# Fitting a minibinder to a bacterial cytochrome c domain

The surface covered by the binder lay on a bacterial cytochrome c domain-containing protein and was built from helices and neighbouring loops. It combined aromatic and aliphatic side chains with polar and charged ones. The binder was an 84-residue helical miniprotein.

Target sequence: MRWLVVVWLMGWGLMQAQVAWADPQVPVMNPFSGDKRAIREGRSSYRNFCSNCHGGKADGRGERGQGANLRKFKKGFQKYVKIVKEGREVKGRIQNMPAWGKVLPEDEIFKIGAYLETLAKEGANWGEASRK

Starting binder sequence: RRRFLRYFRRFRPVFRRAFAAMRAEAKNGENPEELFLRFQRFMRQLYRRFREEFGDDDDDDFYDDFRRFNRRMRRRFERFMRRW

The predicted pose of the binder on its target:
Amino acid sequence: MRWLVVVWLMGWGLMQAQVAWADPQVPVMNPFSGDKRAIREGRSSYRNFCSNCHGGKADGRGERGQGANLRKFKKGFQKYVKIVKEGREVKGRIQNMPAWGKVLPEDEIFKIGAYLETLAKEGANWGEASRK
Amino acid sequence: RRRFLRYFRRFRPVFRRAFAAMRAEAKNGENPEELFLRFQRFMRQLYRRFREEFGDDDDDDFYDDFRRFNRRMRRRFERFMRRW
């Protein structure tokens, strides 16, 4: 009878590590940060897809409208990725941040972020998100 | 500079069909943001194809040429949509 109890205790080890519950899929830090090739590729992608609204200098002075000033972005890398993937409504304007996750693969979004990080002004934050 | 325009001229009917399809979807209630994203998806697929056929890994001229081409194609798409 006591060996059946031991078998029962071994059954508790079948709980799977549920990665979807434990960790976000987006790294806390940009894996391409400081990577010169990735930054060059990110610059090209930024110029093709983002500069119309955010400007050639990423300062929010785009030709088609005003996007946010990304040189002062301070919400951290994970928030950057979420905003780019999911889009964002802009109050009082028809110009929304589109859900670029429908167009750009994740690695391209990361490379754009690596480029934007090189343009950061004092007070920007491309690392871990600040506490709420 | 001229490599993407030669490609466009050769495949002009394909580009016109793609623009017409995107316009027809707008008539079916697709919002302007979705149309913009469809256009950008098309241009990104074209970018990858051009990179495979014409590009070099570190060719800054390739990137600048495609950026100018993308801007030109975006103006054509916007003009095409305004004829509604």

All structures were computed, and each effect came from comparing predicted interfaces, with nothing measured. Every step mutated the current lead, the best binder up to that point, and was judged against it.

## Step 1: F36L + D57E + R74D

The predicted effect of F36L + D57E + R74D was negative. The mutations lay in binder helix 2, a loop and helix 3, respectively. Neither the starting design nor the variant could be placed reliably on the target, so contacts offered no explanation. The starting design was retained.

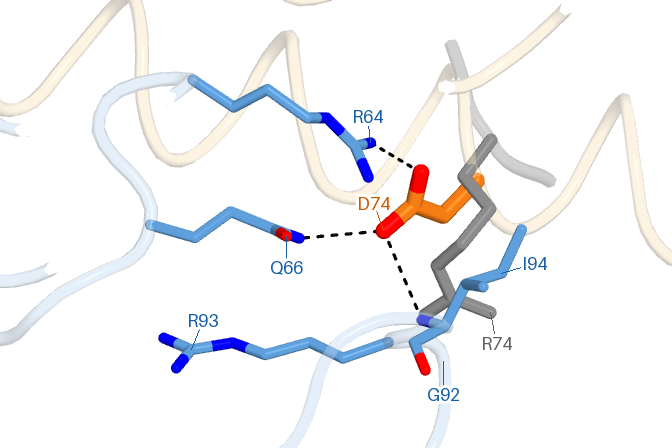
R74D is shown with the old binder laid onto the new pose, the old side chain in gray, the new in orange, and target Arg64, Gln66, Gly92, Arg93 and Ile94 in blue. The close-ups each come from a single predicted structure, whose polar contacts are dashed; only those that persist from model to model count as bonds in the text.

## Step 2: R41T + E78K

R41T + E78K was expected to hurt and was discarded. It removed a positive charge from helix 2 and reversed a negative one on helix 3, but the binder's position remained too uncertain to interpret either change.

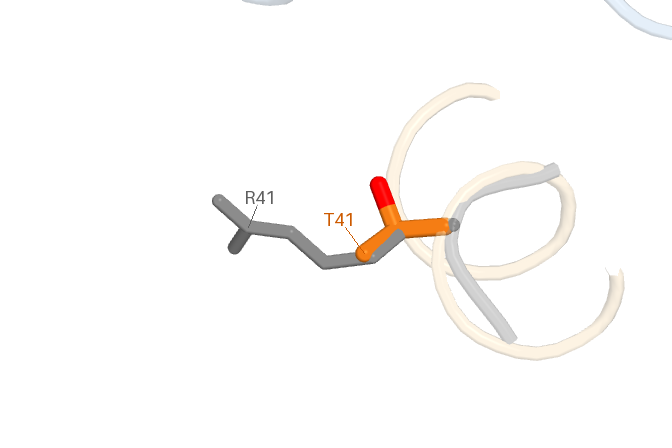
R41T is shown with the old binder laid onto the new pose and no target residue near enough to draw.

## Step 3: R44H

R44H was expected to help, and the variant became the current lead. The binder now adopted a definite pose, with His44 on helix 2 resting against target Phe49, Val103, Leu104 and Pro105 and hydrogen bonding to target Glu108. A compact ring with polar nitrogens probably suited this hydrophobic patch and its acidic rim better than the long, flexible arginine.

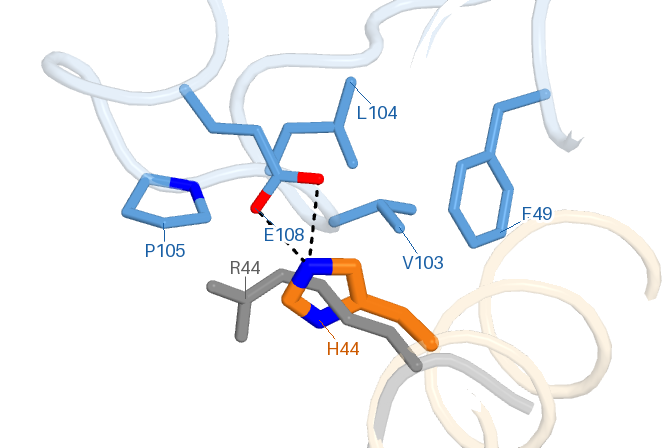
R44H is shown beside target Phe49, Val103, Leu104, Pro105 and Glu108.

## Step 4: Q40L + R41V + R67A

Q40L + R41V + R67A had a roughly neutral predicted effect and was not kept. On helix 2, Leu40 retained glutamine's contacts with target Trp100 and Val103 and added Pro98, while Val41 traded a hydrogen bond to the target's Lys102 backbone for packing against Val103. On helix 3, Ala67 removed a like charge near target Arg47, and its backbone hydrogen bonded to target Asn48. Losses elsewhere, including the salt bridge from binder Glu34 to target Lys102, may have offset these gains.

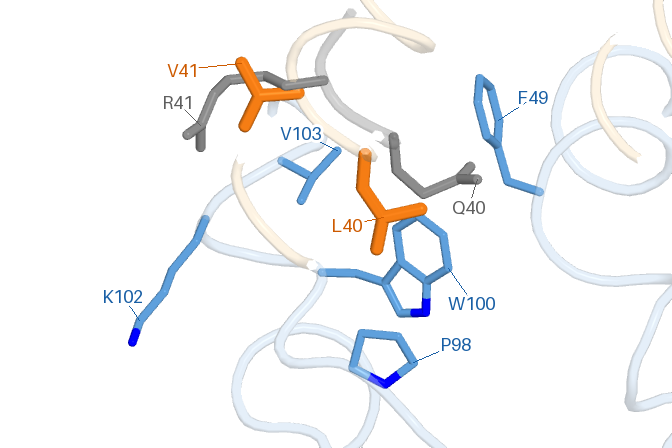
Q40L and R41V are shown with target Phe49, Pro98, Trp100, Lys102 and Val103.

## Step 5: Q45R + F80M

For Q45R + F80M the predicted effect was positive, and both mutations were carried forward. Neither position, on helices 2 and 3 respectively, touched the target consistently before or after, so the contacts did not explain the gain.

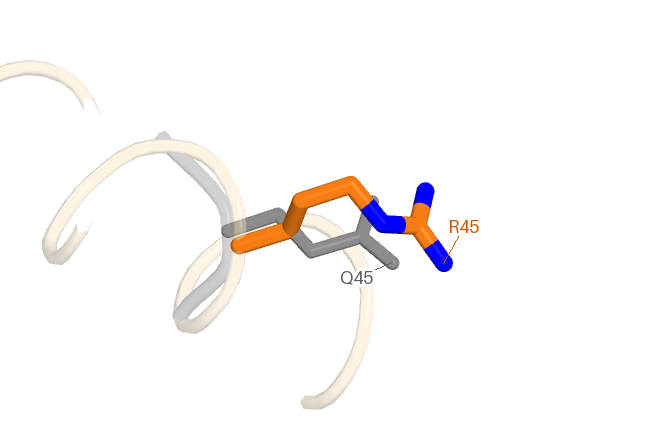
Q45R is shown with no target residue close enough to draw.

## Step 6: L37H + F66S + R67S

L37H + F66S + R67S was expected to hurt greatly and was rejected. In the current lead, Leu37 on helix 2 grazed the target around Pro98 and Val103, while binder Phe66 and Arg67 lay against target Asn48 and Arg47. The variant had no reliable placement. Two small serines plausibly stripped packing surface from helix 3, although the more polar residue at binder position 37 may also have contributed.

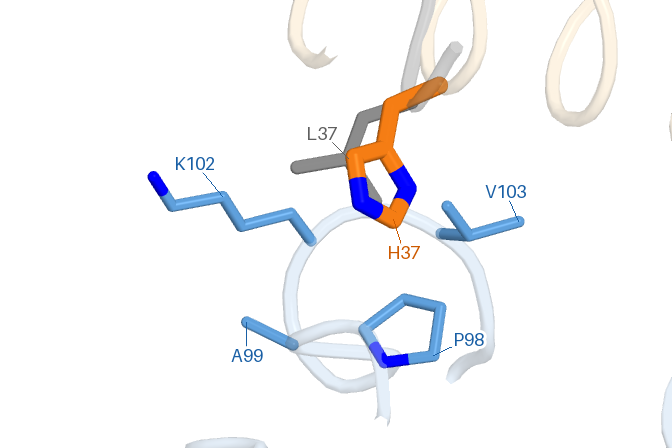
L37H is shown with the variant laid onto the earlier pose, near target Pro98, Ala99, Lys102 and Val103.

## Step 7: R51Y + R67Y + R74Q

The predicted effect of R51Y + R67Y + R74Q was positive, and all three were kept. Tyr51 on helix 2 turned a glancing contact with target Glu41 into packing and a hydrogen bond. Binder Tyr67 lay against target Arg47, as the arginine had, but carried no charge. On helix 3, Gln74 gave up a hydrogen bond to target Asn52 and a salt bridge to Glu63, while removing a like charge near target Arg64.

Binder Asp64 also gained a salt bridge to target Arg47, and binder Asn70 a hydrogen bond to target Asn48. Less positive charge facing the target's arginines was a likely benefit, though no single mutation could be credited.

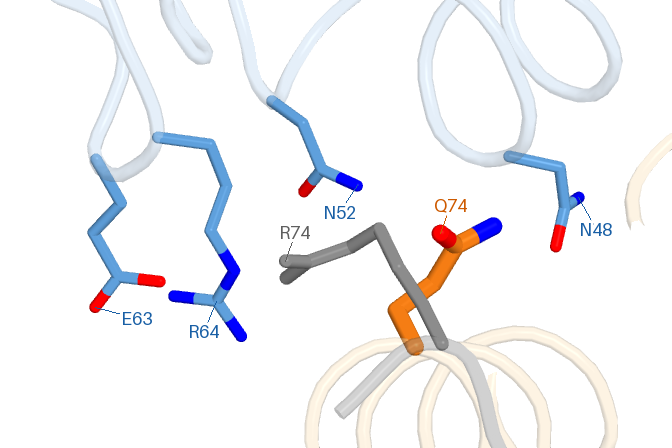
R74Q is shown with target Asn48, Asn52, Glu63 and Arg64.

## Step 8: L37E + H44M + R75W

L37E + H44M + R75W had a negative predicted effect and was dropped. Binder Met44 still occupied the patch around target Phe49, but lacked histidine's hydrogen bonds to target Glu108 and the Val103 backbone. Binder Glu37 leaned on target Lys102, which lost its salt bridge to binder Glu34, and Trp75 on helix 3 only brushed target Glu63. The missing polar bonds were a plausible cause.

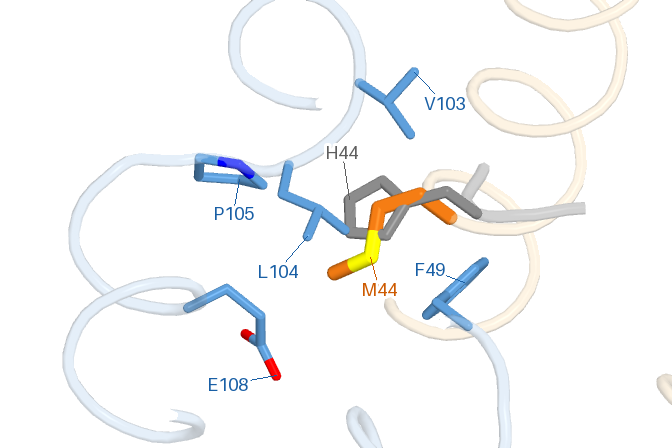
H44M is shown among target Phe49, Val103, Leu104, Pro105 and Glu108.

## Step 9: R48P + F66Y + Y67L

R48P + F66Y + Y67L was expected to hurt severely, so the current lead stood. Before the change, binder Arg48 formed a salt bridge with target Glu108, and binder Phe66 and Tyr67 covered target Asn48 and Arg47. Afterwards, no dependable pose remained. Proline lacks the backbone hydrogen bond donor that a helix needs and may have distorted helix 2, but its effect could not be separated from the helix 3 changes.

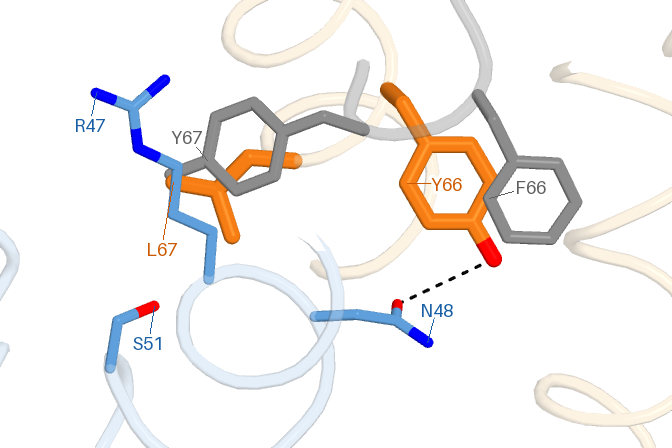
Y67L and F66Y are shown with target Arg47, Asn48 and Ser51.

## Step 10: R75H

R75H was expected to make little difference and was not adopted. Neither arginine nor histidine at this helix 3 position kept a lasting contact with the target.

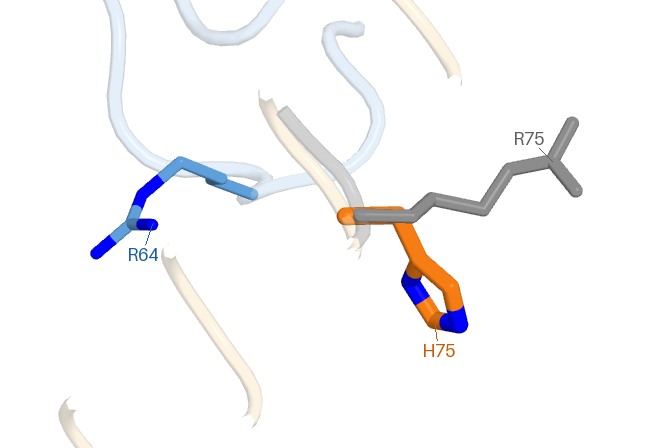
R75H is shown near target Arg64.

## Step 11: D58P + E78D

D58P + E78D was expected to help and entered the current lead. In the binder's loop, Pro58 replaced a salt bridge to target Arg40 with a backbone hydrogen bond. Binder Asp57 took over the salt bridge, and binder Asp56 gained a backbone hydrogen bond to target Arg37, although binder Tyr51 stopped packing against target Glu41. On helix 3, the shorter Asp78 preserved the salt bridge to target Arg64. Proline may have held the loop in a useful shape, but the mutations were not tested separately.

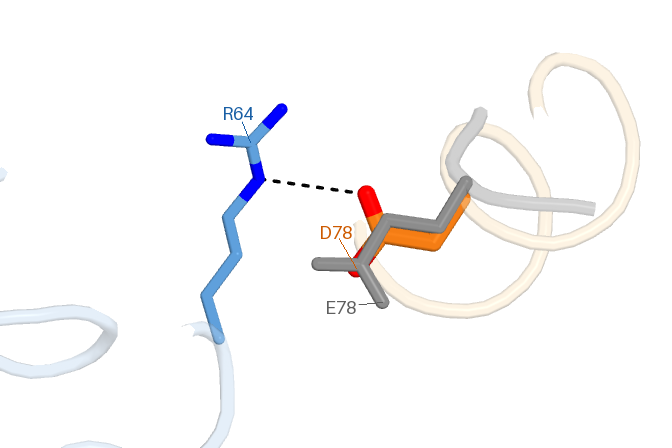
E78D is shown with target Arg64.

## Step 12: F4Y + D61S

F4Y + D61S had a positive predicted effect and was retained. Neither site, one near the amino terminus and one on helix 3, contacted the target steadily. Elsewhere, binder Arg41 and Asp57 gained packing against target Val103 and Arg37, respectively, while binder Tyr47 lost it against target Phe49. Any benefit was presumably indirect.

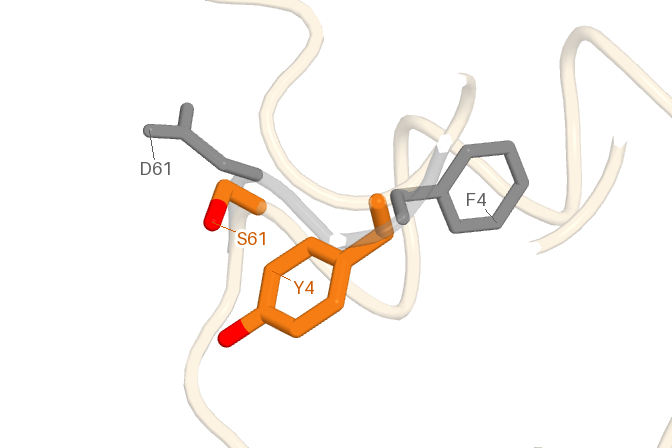
F4Y and D61S are shown with no target residue within drawing range.

## Step 13: E33D + D57N

The predicted effect of E33D + D57N was about neutral, leaving the current lead unchanged. Position 33 on helix 2 only skimmed target Asn96 in either form. Binder Asn57 lost the packing against target Arg37 and exchanged the salt bridge to Arg40 for a hydrogen bond, which suggested that a neutral polar partner could serve there.

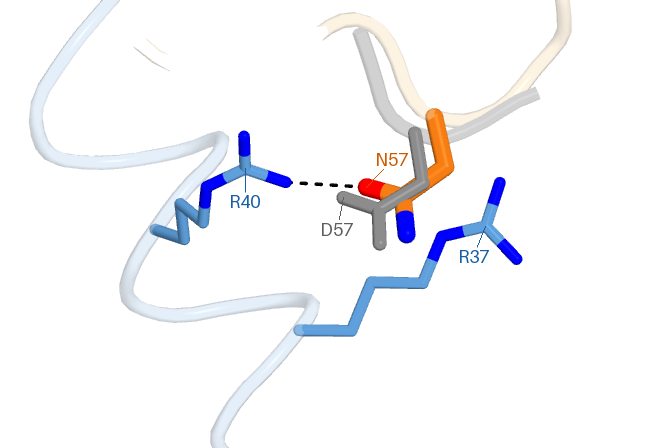
D57N is shown with target Arg37 and Arg40, with the old binder laid onto the new pose.

## Step 14: P58D + Q74Y

P58D + Q74Y was expected to hurt and was set aside. Binder Tyr74 packed against target Asn52, which glutamine had only brushed, and binder Tyr47 and Arg48 gained contacts. However, the restored Asp58 made no stable contact, and target Arg40 lost its bonds to binder positions 57 and 58. Binder Leu37 also slipped from target Pro98. The result was consistent with a useful role for the loop proline, without isolating it.

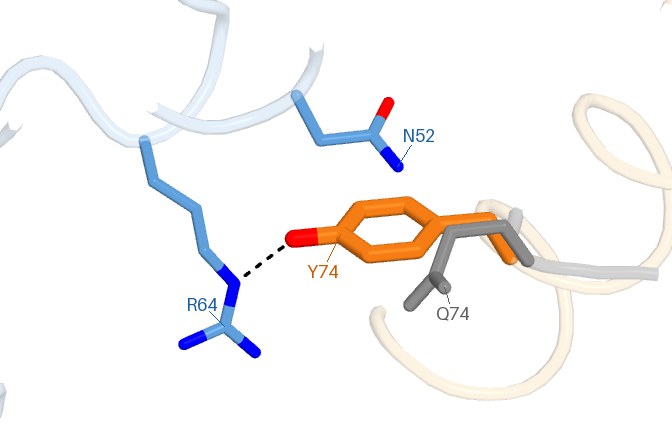
Q74Y is shown with target Asn52 and Arg64.

## Step 15: K27R + Y51K + N70M

For K27R + Y51K + N70M the predicted effect was positive, and the set was kept. Met70 on helix 3 exchanged hydrogen bonds to target Asn48 for packing against Asn48 and Phe49, and binder Tyr47 returned to target Phe49. Binder Lys51 lost tyrosine's hydrogen bonds to target Arg37 and Glu41, while position 27 on helix 1 stayed out of steady contact. Better burial of the target's phenylalanine may have outweighed the lost polar bonds.

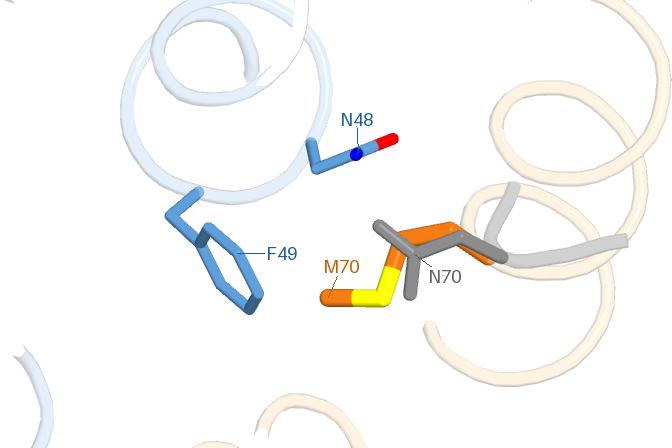
N70M is shown with target Asn48 and Phe49.

## Step 16: Y47S + R71A

The predicted effect of Y47S + R71A was strongly negative, and the pair was rejected. Tyr47 on helix 2 had hydrogen bonded to target Ser44 and covered Phe49, and Arg71 on helix 3 had formed a salt bridge with target Glu63. Neither short replacement kept a steady contact, and binder Leu37 lost its packing against target Pro98. Either mutation, or both, could have caused the decline.

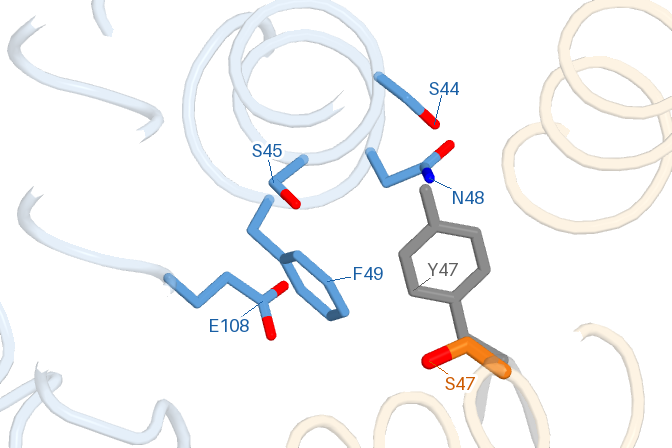
Y47S is shown with target Ser44, Ser45, Asn48, Phe49 and Glu108.

## The final design and what the target favored

The best design emerged from step 15, with a confidently predicted interface far better than that of the start. It carried F4Y + K27R + R44H + Q45R + R51K + D58P + D61S + R67Y + N70M + R74Q + E78D + F80M.

Final binder sequence: RRRYLRYFRRFRPVFRRAFAAMRAEARNGENPEELFLRFQRFMHRLYRRFKEEFGDDPDDSFYDDFYRFMRRMQRRFDRMMRRW

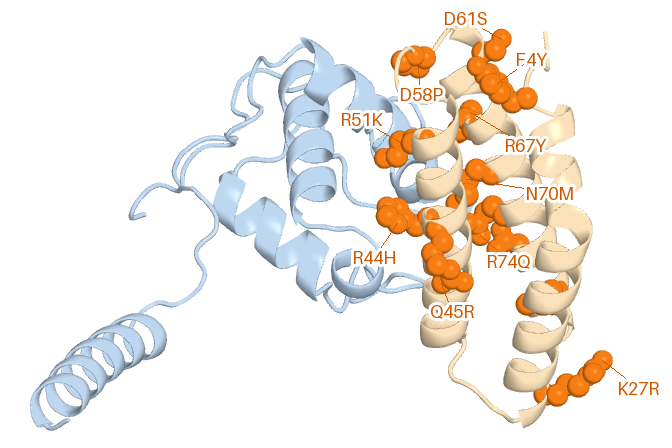
The final complex is shown with the target in pale blue, the binder in pale orange and the side chains that differ from the start as orange spheres.

The predictions favored an interface carried by binder helices 2 and 3. The clearest preference was histidine at binder position 44, which packed against target Phe49, Val103, Leu104 and Pro105 while hydrogen bonding to Glu108. Bulky binder Tyr47 and Met70 also covered target Phe49, and binder Phe36, Leu37, Gln40 and Arg41 lay along the target stretch from Pro98 to Val103. The aromatic rings of binder Tyr63, Phe66 and Tyr67 covered target Arg40, Ser44, Arg47 and Asn48.

Around this core, the predictions favored complementary charges, with binder Glu34, Asp64, Arg71 and Asp78 facing target Lys102, Arg47, Glu63 and Arg64, respectively. The preferred design also had a loop proline at position 58 and a neutral Gln74 hydrogen bonded to target Asn52. Judging from combined mutations, the changes to avoid were shrinking the interface aromatics, removing hydrogen bonding at binder position 44, putting proline in helix 2 and setting positive charges against the target's arginines.